The target is a plasmid stabilization protein from Moraxella: MSDYHIEYSPESQLNLEKIAQYYVDVLGYEQAMNLMERIFVAIDSLSFMPMRCPKVHWHSHIHKLVVPSLPYVAYFTISQNPINRVEILQIMHGSKSDAKLIEHYQGFTAF

The starting binder is a nanobody: QVQLQESGGGLVQPGGSLRLSCAASGTTKDYSIRGWYRQAPGKERELVASIIGEILTLYAESVEGRFTISRDNVKNTLYLQMNSLKPEDTAMYYCRDRFRDSWGQGTQVTVSS

Predicted complex (target, then binder):
């Protein structure tokens, strides 16, 4: 039973496109789709109790999900007014610095 | 459970076009990965094109620029527009839903002069 509707920001959609293309180039299509499916299954899990995921230290309303067994982190917000909603803001490789995320989301008001 | 039914195959001359349809019955999720595969006689089934919800489309190198995958969420139908068809495109074409691990029965495409 799902409590939250999941939406993907334009930025997160572009992130996913780049990730998919990278895996197609390196591993071929079938293996790339296996990995993309794992990413989507992990993000879909946020429809259930998304507040279980910790907040980032640099923003009061942004949470993160580390994708199991893959080096990706999904950043998202949770809102409950007027509906229960999770918005995926970015999906980034875990080795990347937070500096650009911090700069981009300065002053961002969670919903 | 998802039930998949392909249609739109047929005989066409080289350079021609066909549009394949895959009607789905049952519940599908927005993020499901659905795609088209093909199998020529004596060959292994190979990927042609895939679509992830409304986010991403990917194509086999051999069909990129000629084929276009799309989805109509109202009709719950997946499409494959095939242009500039070549004899090498001759195969049985199958629709797949990867999340449910479901396949259709196939529709034959024959490209012959």
């Amino acid at each position: 039973m799902s409590d939250y509707h999941i939406e993907y920001s334009p930025e997160s959609q572009l992130n996913l496109e780049k990730i998919a293309q990278y895996y197609v180039d390196v591993l071929g299509y079938e293996q790339a789709m296996n990995l993309m499916e794992r990413i989507f299954v992990a993000i879909d899990s946020l429809s259930f109790m998304p507040m279980r995921c910790p907040k980032v230290h640099w923003h009061s309303h942004i949470h993160k999900l580390v994708v199991p067994s893959l080096p990706y982190v999904a950043y998202f917000t949770i809102s409950q007014n007027p509906i229960n909603r999770v918005e995926i803001l970015q999906i980034m490789h875990g080795s990347k610095s937070d500096a650009k995320l911090i700069e981009h989301y300065q002053g961002f008001t969670a919903f | 459970q998802v039930q998949l039914q392909e249609s739109g195959g047929g005989l066409v001359q080289p350079g021609g076009s066909l549009r394949l349809s895959c009607a789905a019955s049952g519940t599908t999720k927005d993020y499901s990965i659905r795609g088209w595969y093909r199998q020529a006689p004596g060959k292994e089934r190979e990927l042609v094109a895939s679509i992830i919800g409304e986010i991403l489309t990917l194509y086999a190198e051999s069909v990129e620029g000629r084929f276009t995958i799309s989805r109509d969420n109202v009709k719950n139908t997946l499409y494959l527009q095939m242009n500039s068809l070549k004899p090498e495109d001759t195969a049985m074409y199958y629709c797949r839903d990867r999340f449910r691990d479901s396949w259709g029965q196939g529709t034959q495409v024959t490209v012959s002069s």

The site is mostly helical. It combines hydrophobic target residues, including Tyr29, Met33 and Phe40, with the acidic Glu17, Glu30 and Glu37, while a strand contributes Tyr8. Initially the binder packs against it with CDR1, CDR2 and framework Leu47, and its CDR3 residues Arg96 and Arg98 form salt bridges. All structures here, and all verdicts on binding, are computed rather than measured. Each round modifies the best design so far, called the parent.

Problem 1. If Y31V is made, does predicted binding suffer?

Solution. No, it holds about steady, and the parent stays. Binder Tyr31 rests against target Phe40 and Asp44, whereas valine reaches only Asp44. Binder Ile33 also loses target Met33. These contacts appear dispensable here.

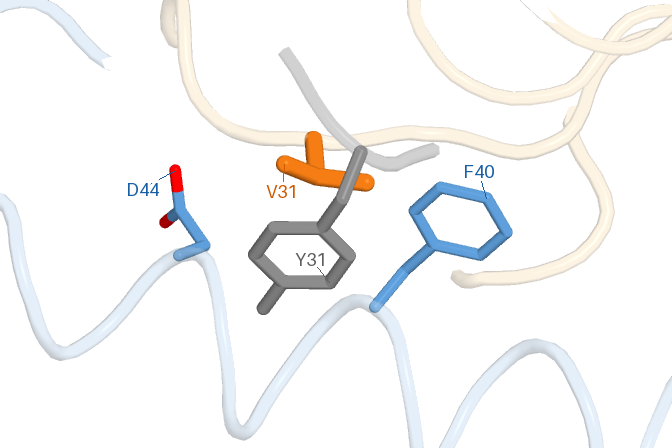
Y31V beside target Phe40 and Asp44, with the old side chain gray, the new one orange and target residues blue. In every panel, a dashed line is a polar contact in that particular model; a bond that most other predictions lack is treated as absent in the text.

Problem 2. True or false: L56N changes predicted binding very little.

Solution. False; modelled binding deteriorates, and the swap is dropped. Binder Leu56 lies against target Glu17, but the asparagine variant cannot be placed reliably. A shorter, polar amide is probably a poor substitute for leucine's hydrocarbon surface.

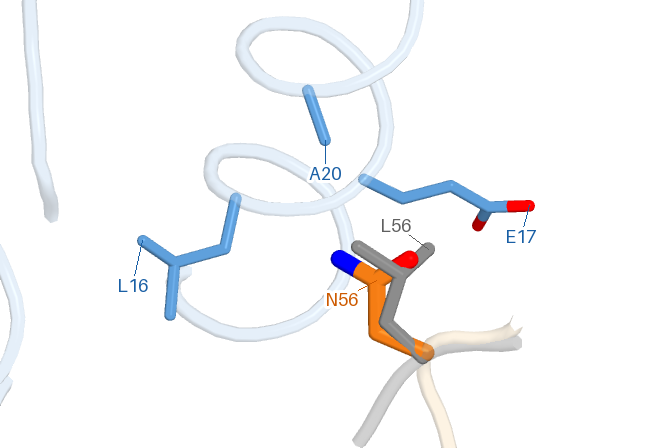
L56N, overlaid on the parent's pose, near target Leu16, Glu17 and Ala20.

Problem 3. Classify I33K as affinity-enhancing, affinity-reducing or neutral in the model.

Solution. It is predicted to be strongly affinity-enhancing and becomes the parent. Binder Ile33 touches target Met33 and Glu37; lysine keeps only Glu37. A positive charge plausibly suits this acidic neighbour, although no salt bridge appears between them.

The surroundings also adjust. Binder Leu47 gains target Met33, binder Leu58 trades that methionine for target Val24, and binder Glu61 gains a backbone hydrogen bond to target Tyr29. Binder Tyr31 and Arg98 lose target Phe40 and Glu30, respectively.

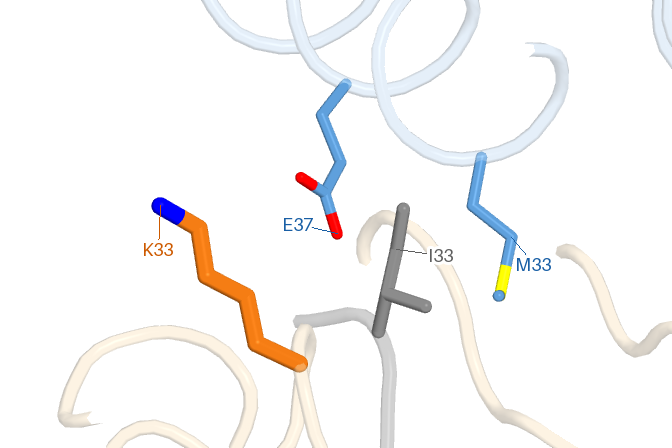
I33K beside target Met33 and Glu37.

Problem 4. Would K33I+S50A hurt predicted binding?

Solution. Yes, it would, so the parent stays. Restored binder Ile33 regains target Met33, which binder Ile52 loses. Binder position 50 only grazes that methionine as either serine or alanine. The previous round points to the missing lysine, but S50A is not tested alone.

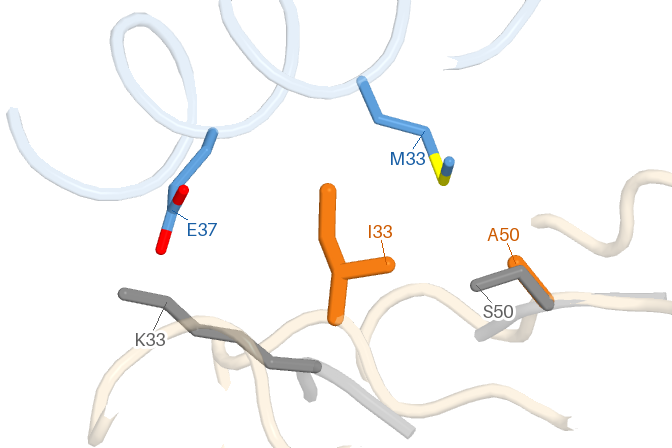
K33I+S50A beside target Met33 and Glu37.

Problem 5. True or false: D30R leaves computed binding much as it is.

Solution. True, and the parent is retained. Neither aspartate nor arginine at binder position 30 makes a lasting target contact. That probably explains why reversing the charge matters little, despite some rearranged contacts elsewhere.

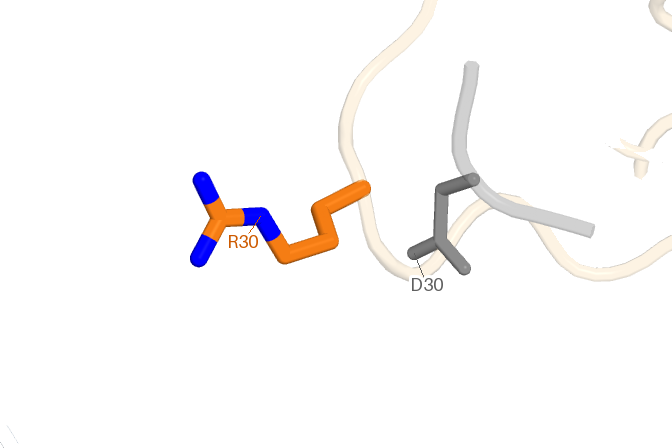
D30R, with no target residue close enough to draw.

Problem 6. Is R98W expected to enhance affinity, reduce it or be neutral?

Solution. Expected affinity falls sharply, and the swap is rejected. Binder Arg98 lies against target Met33 and forms a salt bridge with target Glu37. With tryptophan, no dependable pose emerges, perhaps because the bulky neutral ring cannot replace that charge pairing.

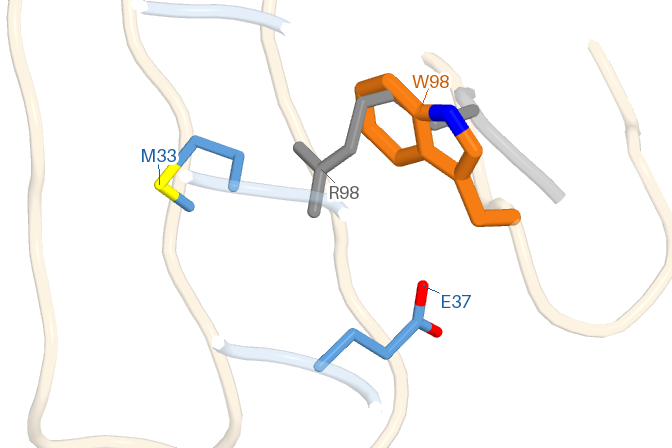
R98W near target Met33 and Glu37.

Problem 7. If Y31V+I52V is made, does modelled binding suffer?

Solution. No, it is predicted to improve, and both swaps carry forward. Binder position 31 has no stable contact before or after. Binder Ile52 touches target Met33, Met36, Glu37 and Phe40, while valine keeps Met33 and Phe40. Binder Ile55 gains target Leu16, and binder Leu58 moves from target Val24 back to Met33. The smaller residue at 52 may let CDR2 settle better, though neither swap is isolated in this parent.

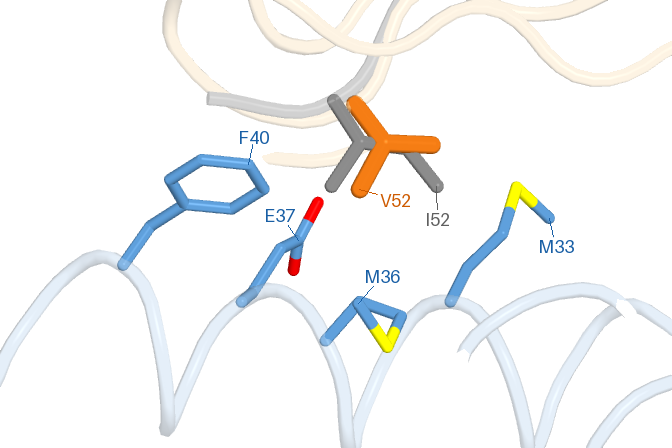
I52V among target Met33, Met36, Glu37 and Phe40.

Problem 8. True or false: R98A has little effect on predicted binding.

Solution. False; it deteriorates greatly in the model, so the binder keeps Arg98. Alanine offers neither the reach to target Met33 nor the charge for target Glu37, which may explain why the variant's placement is uncertain.

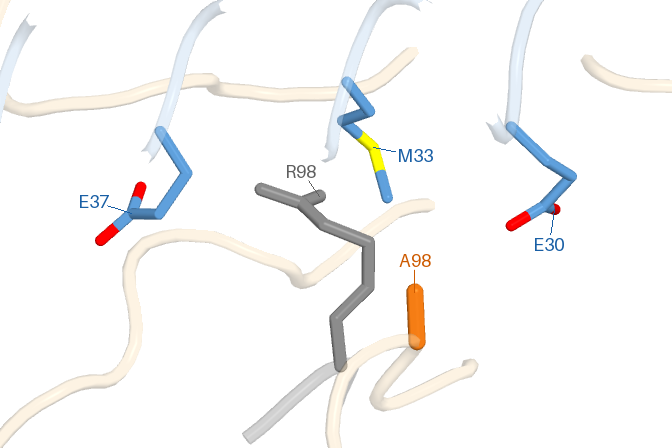
R98A near target Glu30, Met33 and Glu37.

Problem 9. Classify the computed effect of I55Y+R98P on affinity: enhancing, reducing or neutral.

Solution. Computed affinity is heavily reduced, and both swaps are discarded. The binder shifts position. Its Ile55 packs against target Tyr8, Gln13, Leu16 and Phe40, whereas tyrosine makes just a backbone hydrogen bond with target Glu17. Binder Pro98 holds no steady contact, and binder Tyr37 loses its hydrogen bond to target Glu30. Losing arginine is a likely contributor, but this round cannot apportion the damage.

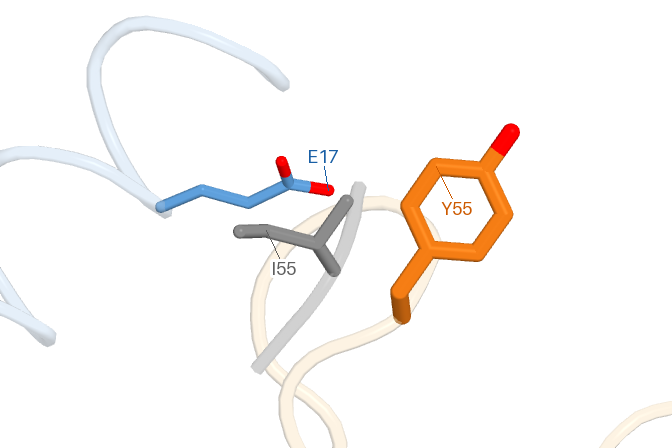
I55Y from the double swap, beside target Glu17.

Problem 10. Would predicted binding suffer with I55R?

Solution. Yes, severely, and the parent stands. The binder moves, and its Arg55 merely brushes target Gln13, giving up isoleucine's packing with target Tyr8, Leu16 and Phe40. A charged side chain seems ill suited to this largely hydrophobic patch.

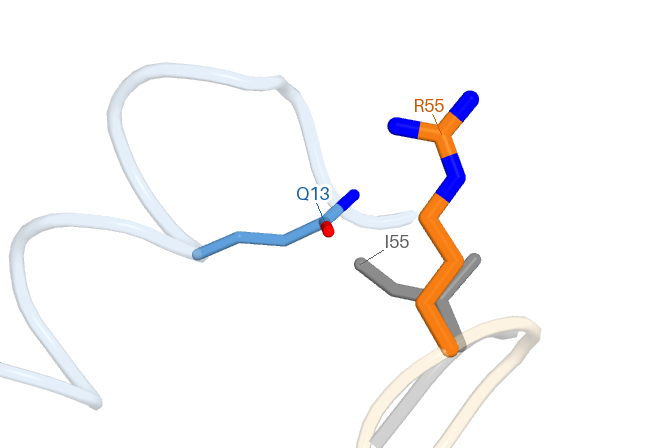
I55R beside target Gln13.

Problem 11. True or false: I55Y alone hardly alters modelled binding.

Solution. False; the prediction worsens, and the binder keeps Ile55. Tyrosine touches the same target residues, Tyr8, Gln13, Leu16 and Phe40, and binder Val52 gains target Met36. The contacts do not explain the decline.

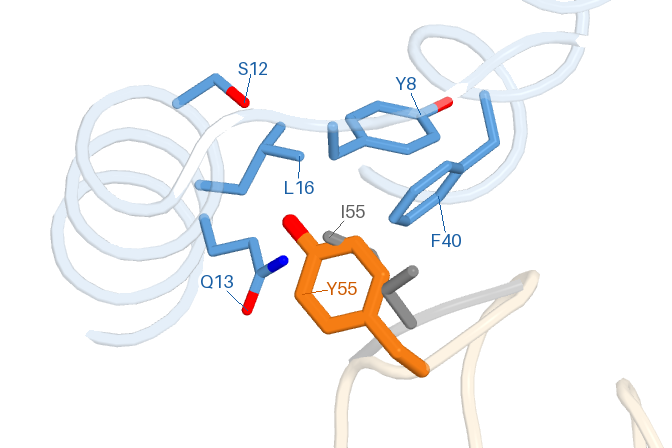
I55Y among target Tyr8, Ser12, Gln13, Leu16 and Phe40.

Problem 12. Does L56E raise, lower or preserve predicted affinity?

Solution. It lowers predicted affinity greatly and is dropped. In this parent, binder Leu56 nestles among target Glu17, Ala20, Met36 and Phe40. The glutamate variant has no convincing pose, plausibly because it would bury a negative charge next to another.

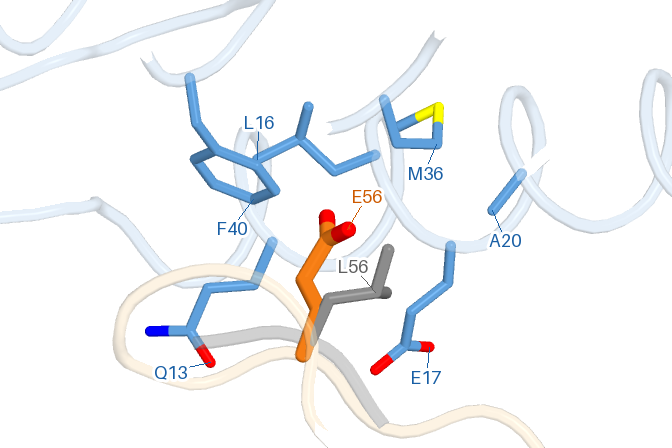
L56E, overlaid on the parent's pose, among target Gln13, Leu16, Glu17, Ala20, Met36 and Phe40.

Problem 13. If L58S is made, does computed binding weaken?

Solution. Yes, by a wide margin, so the parent stays. Binder Leu58 leans on target Met33, and with serine the complex cannot be modelled with confidence. A small polar residue probably covers this hydrophobic surface poorly.

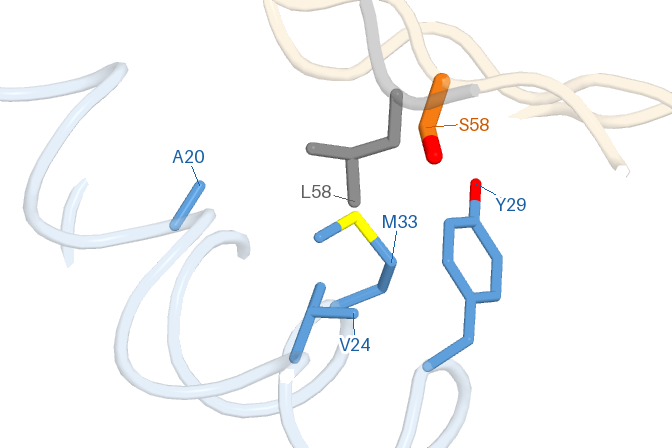
L58S near target Ala20, Val24, Tyr29 and Met33.

Problem 14. True or false: L56A makes little difference to expected binding.

Solution. False; expected binding is far poorer, and the swap is rejected. Binder Ala56 retains target Glu17 but loses Ala20, Met36 and Phe40. Binder Ile55 also loses target Phe40. New contacts, including a salt bridge from binder Lys33 to target Glu37, do not compensate. Taken with the asparagine and glutamate results, this suggests position 56 needs hydrophobic bulk.

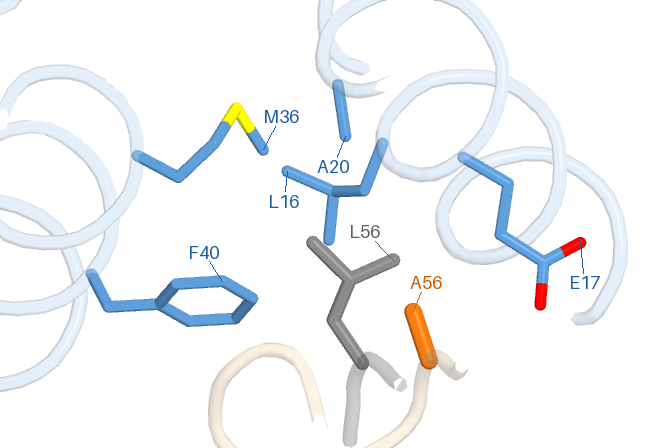
L56A among target Leu16, Glu17, Ala20, Met36 and Phe40.

Problem 15. Classify E54P as enhancing, reducing or neutral for predicted affinity.

Solution. It enhances predicted affinity and becomes the parent. Binder Glu54 scarcely reaches target Phe40, whereas proline sits against both Phe40 and target Tyr8, although binder Val52 lets go of Phe40. Proline's nonpolar ring likely suits these aromatics and may also stiffen the loop.

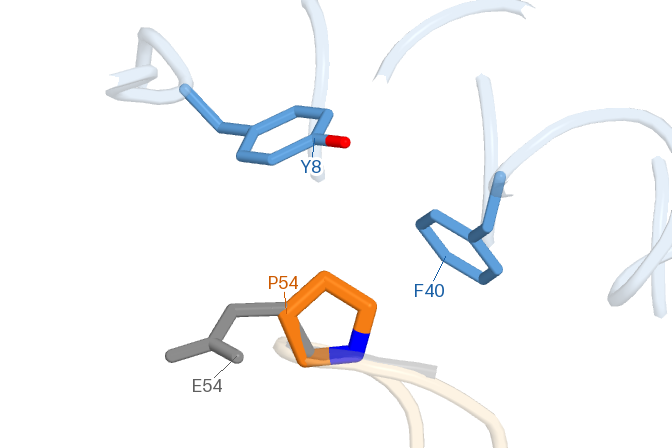
E54P beside target Tyr8 and Phe40.

Problem 16. Would R98A harm predicted binding in this new parent?

Solution. Yes, greatly, and it is again discarded. Binder Ala98 loses both the packing with target Met33 and the salt bridge to target Glu37. Binder Lys33 picks up target Met33 and a hydrogen bond to target Asn34, apparently too little to replace arginine.

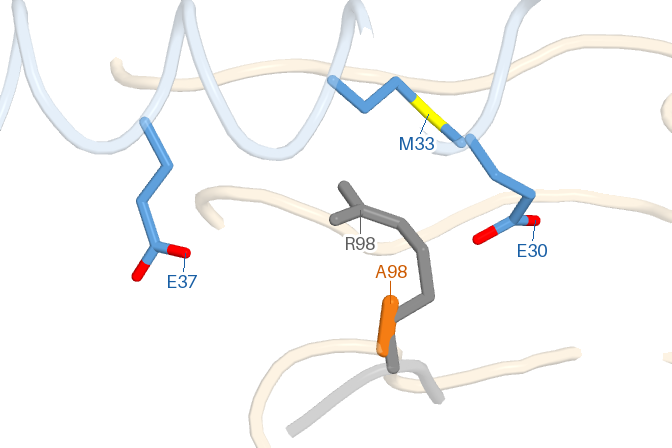
R98A near target Glu30, Met33 and Glu37.

Problem 17. True or false: L56M+R98Y changes computed binding very little.

Solution. False; computed binding deteriorates sharply, and the parent stays. Binder Met56 keeps target Leu16, Glu17, Met36 and Phe40 and adds Ala20, while binder Ile55 loses target Leu16. Binder Tyr98 still touches target Met33 but lacks the salt bridge to Glu37. The missing charge is the likelier cause, though methionine is untested alone.

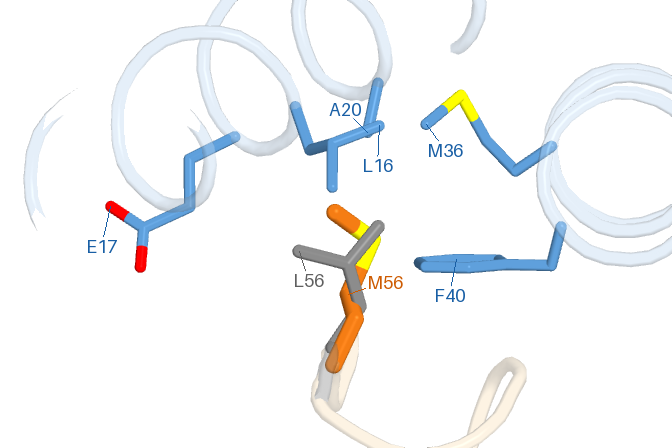
L56M among target Leu16, Glu17, Ala20, Met36 and Phe40.

The best design carries Y31V+I33K+I52V+E54P, has a confidently modelled interface and is predicted to bind far better than the start: QVQLQESGGGLVQPGGSLRLSCAASGTTKDVSKRGWYRQAPGKERELVASIVGPILTLYAESVEGRFTISRDNVKNTLYLQMNSLKPEDTAMYYCRDRFRDSWGQGTQVTVSS

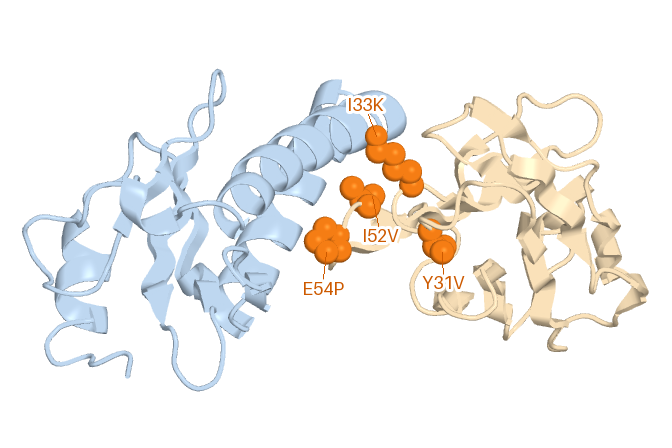
The final complex, with the target pale blue, the binder pale orange and the changed side chains as orange spheres.

The predictions favor a binder that meets the target's Glu30 and Glu37 with positive charge. Binder Arg98 pairs with target Glu37 while covering target Met33, and binder Lys33 does much better than isoleucine beside the same glutamate. Binder Arg96 and Tyr37 engage target Glu30, and binder Leu47, Tyr59 and Glu61 contact target Tyr29, though none of these is varied.

They also favor a closely fitted, nonpolar CDR2. Binder Pro54, Ile55 and Leu56 together cover target Tyr8, Leu16, Met36 and Phe40, while binder Val52 and Leu58 rest on target Met33. The changes to avoid in the binder are replacing Arg98, putting arginine or tyrosine at 55, and exchanging Leu56 or Leu58 for a small or polar residue.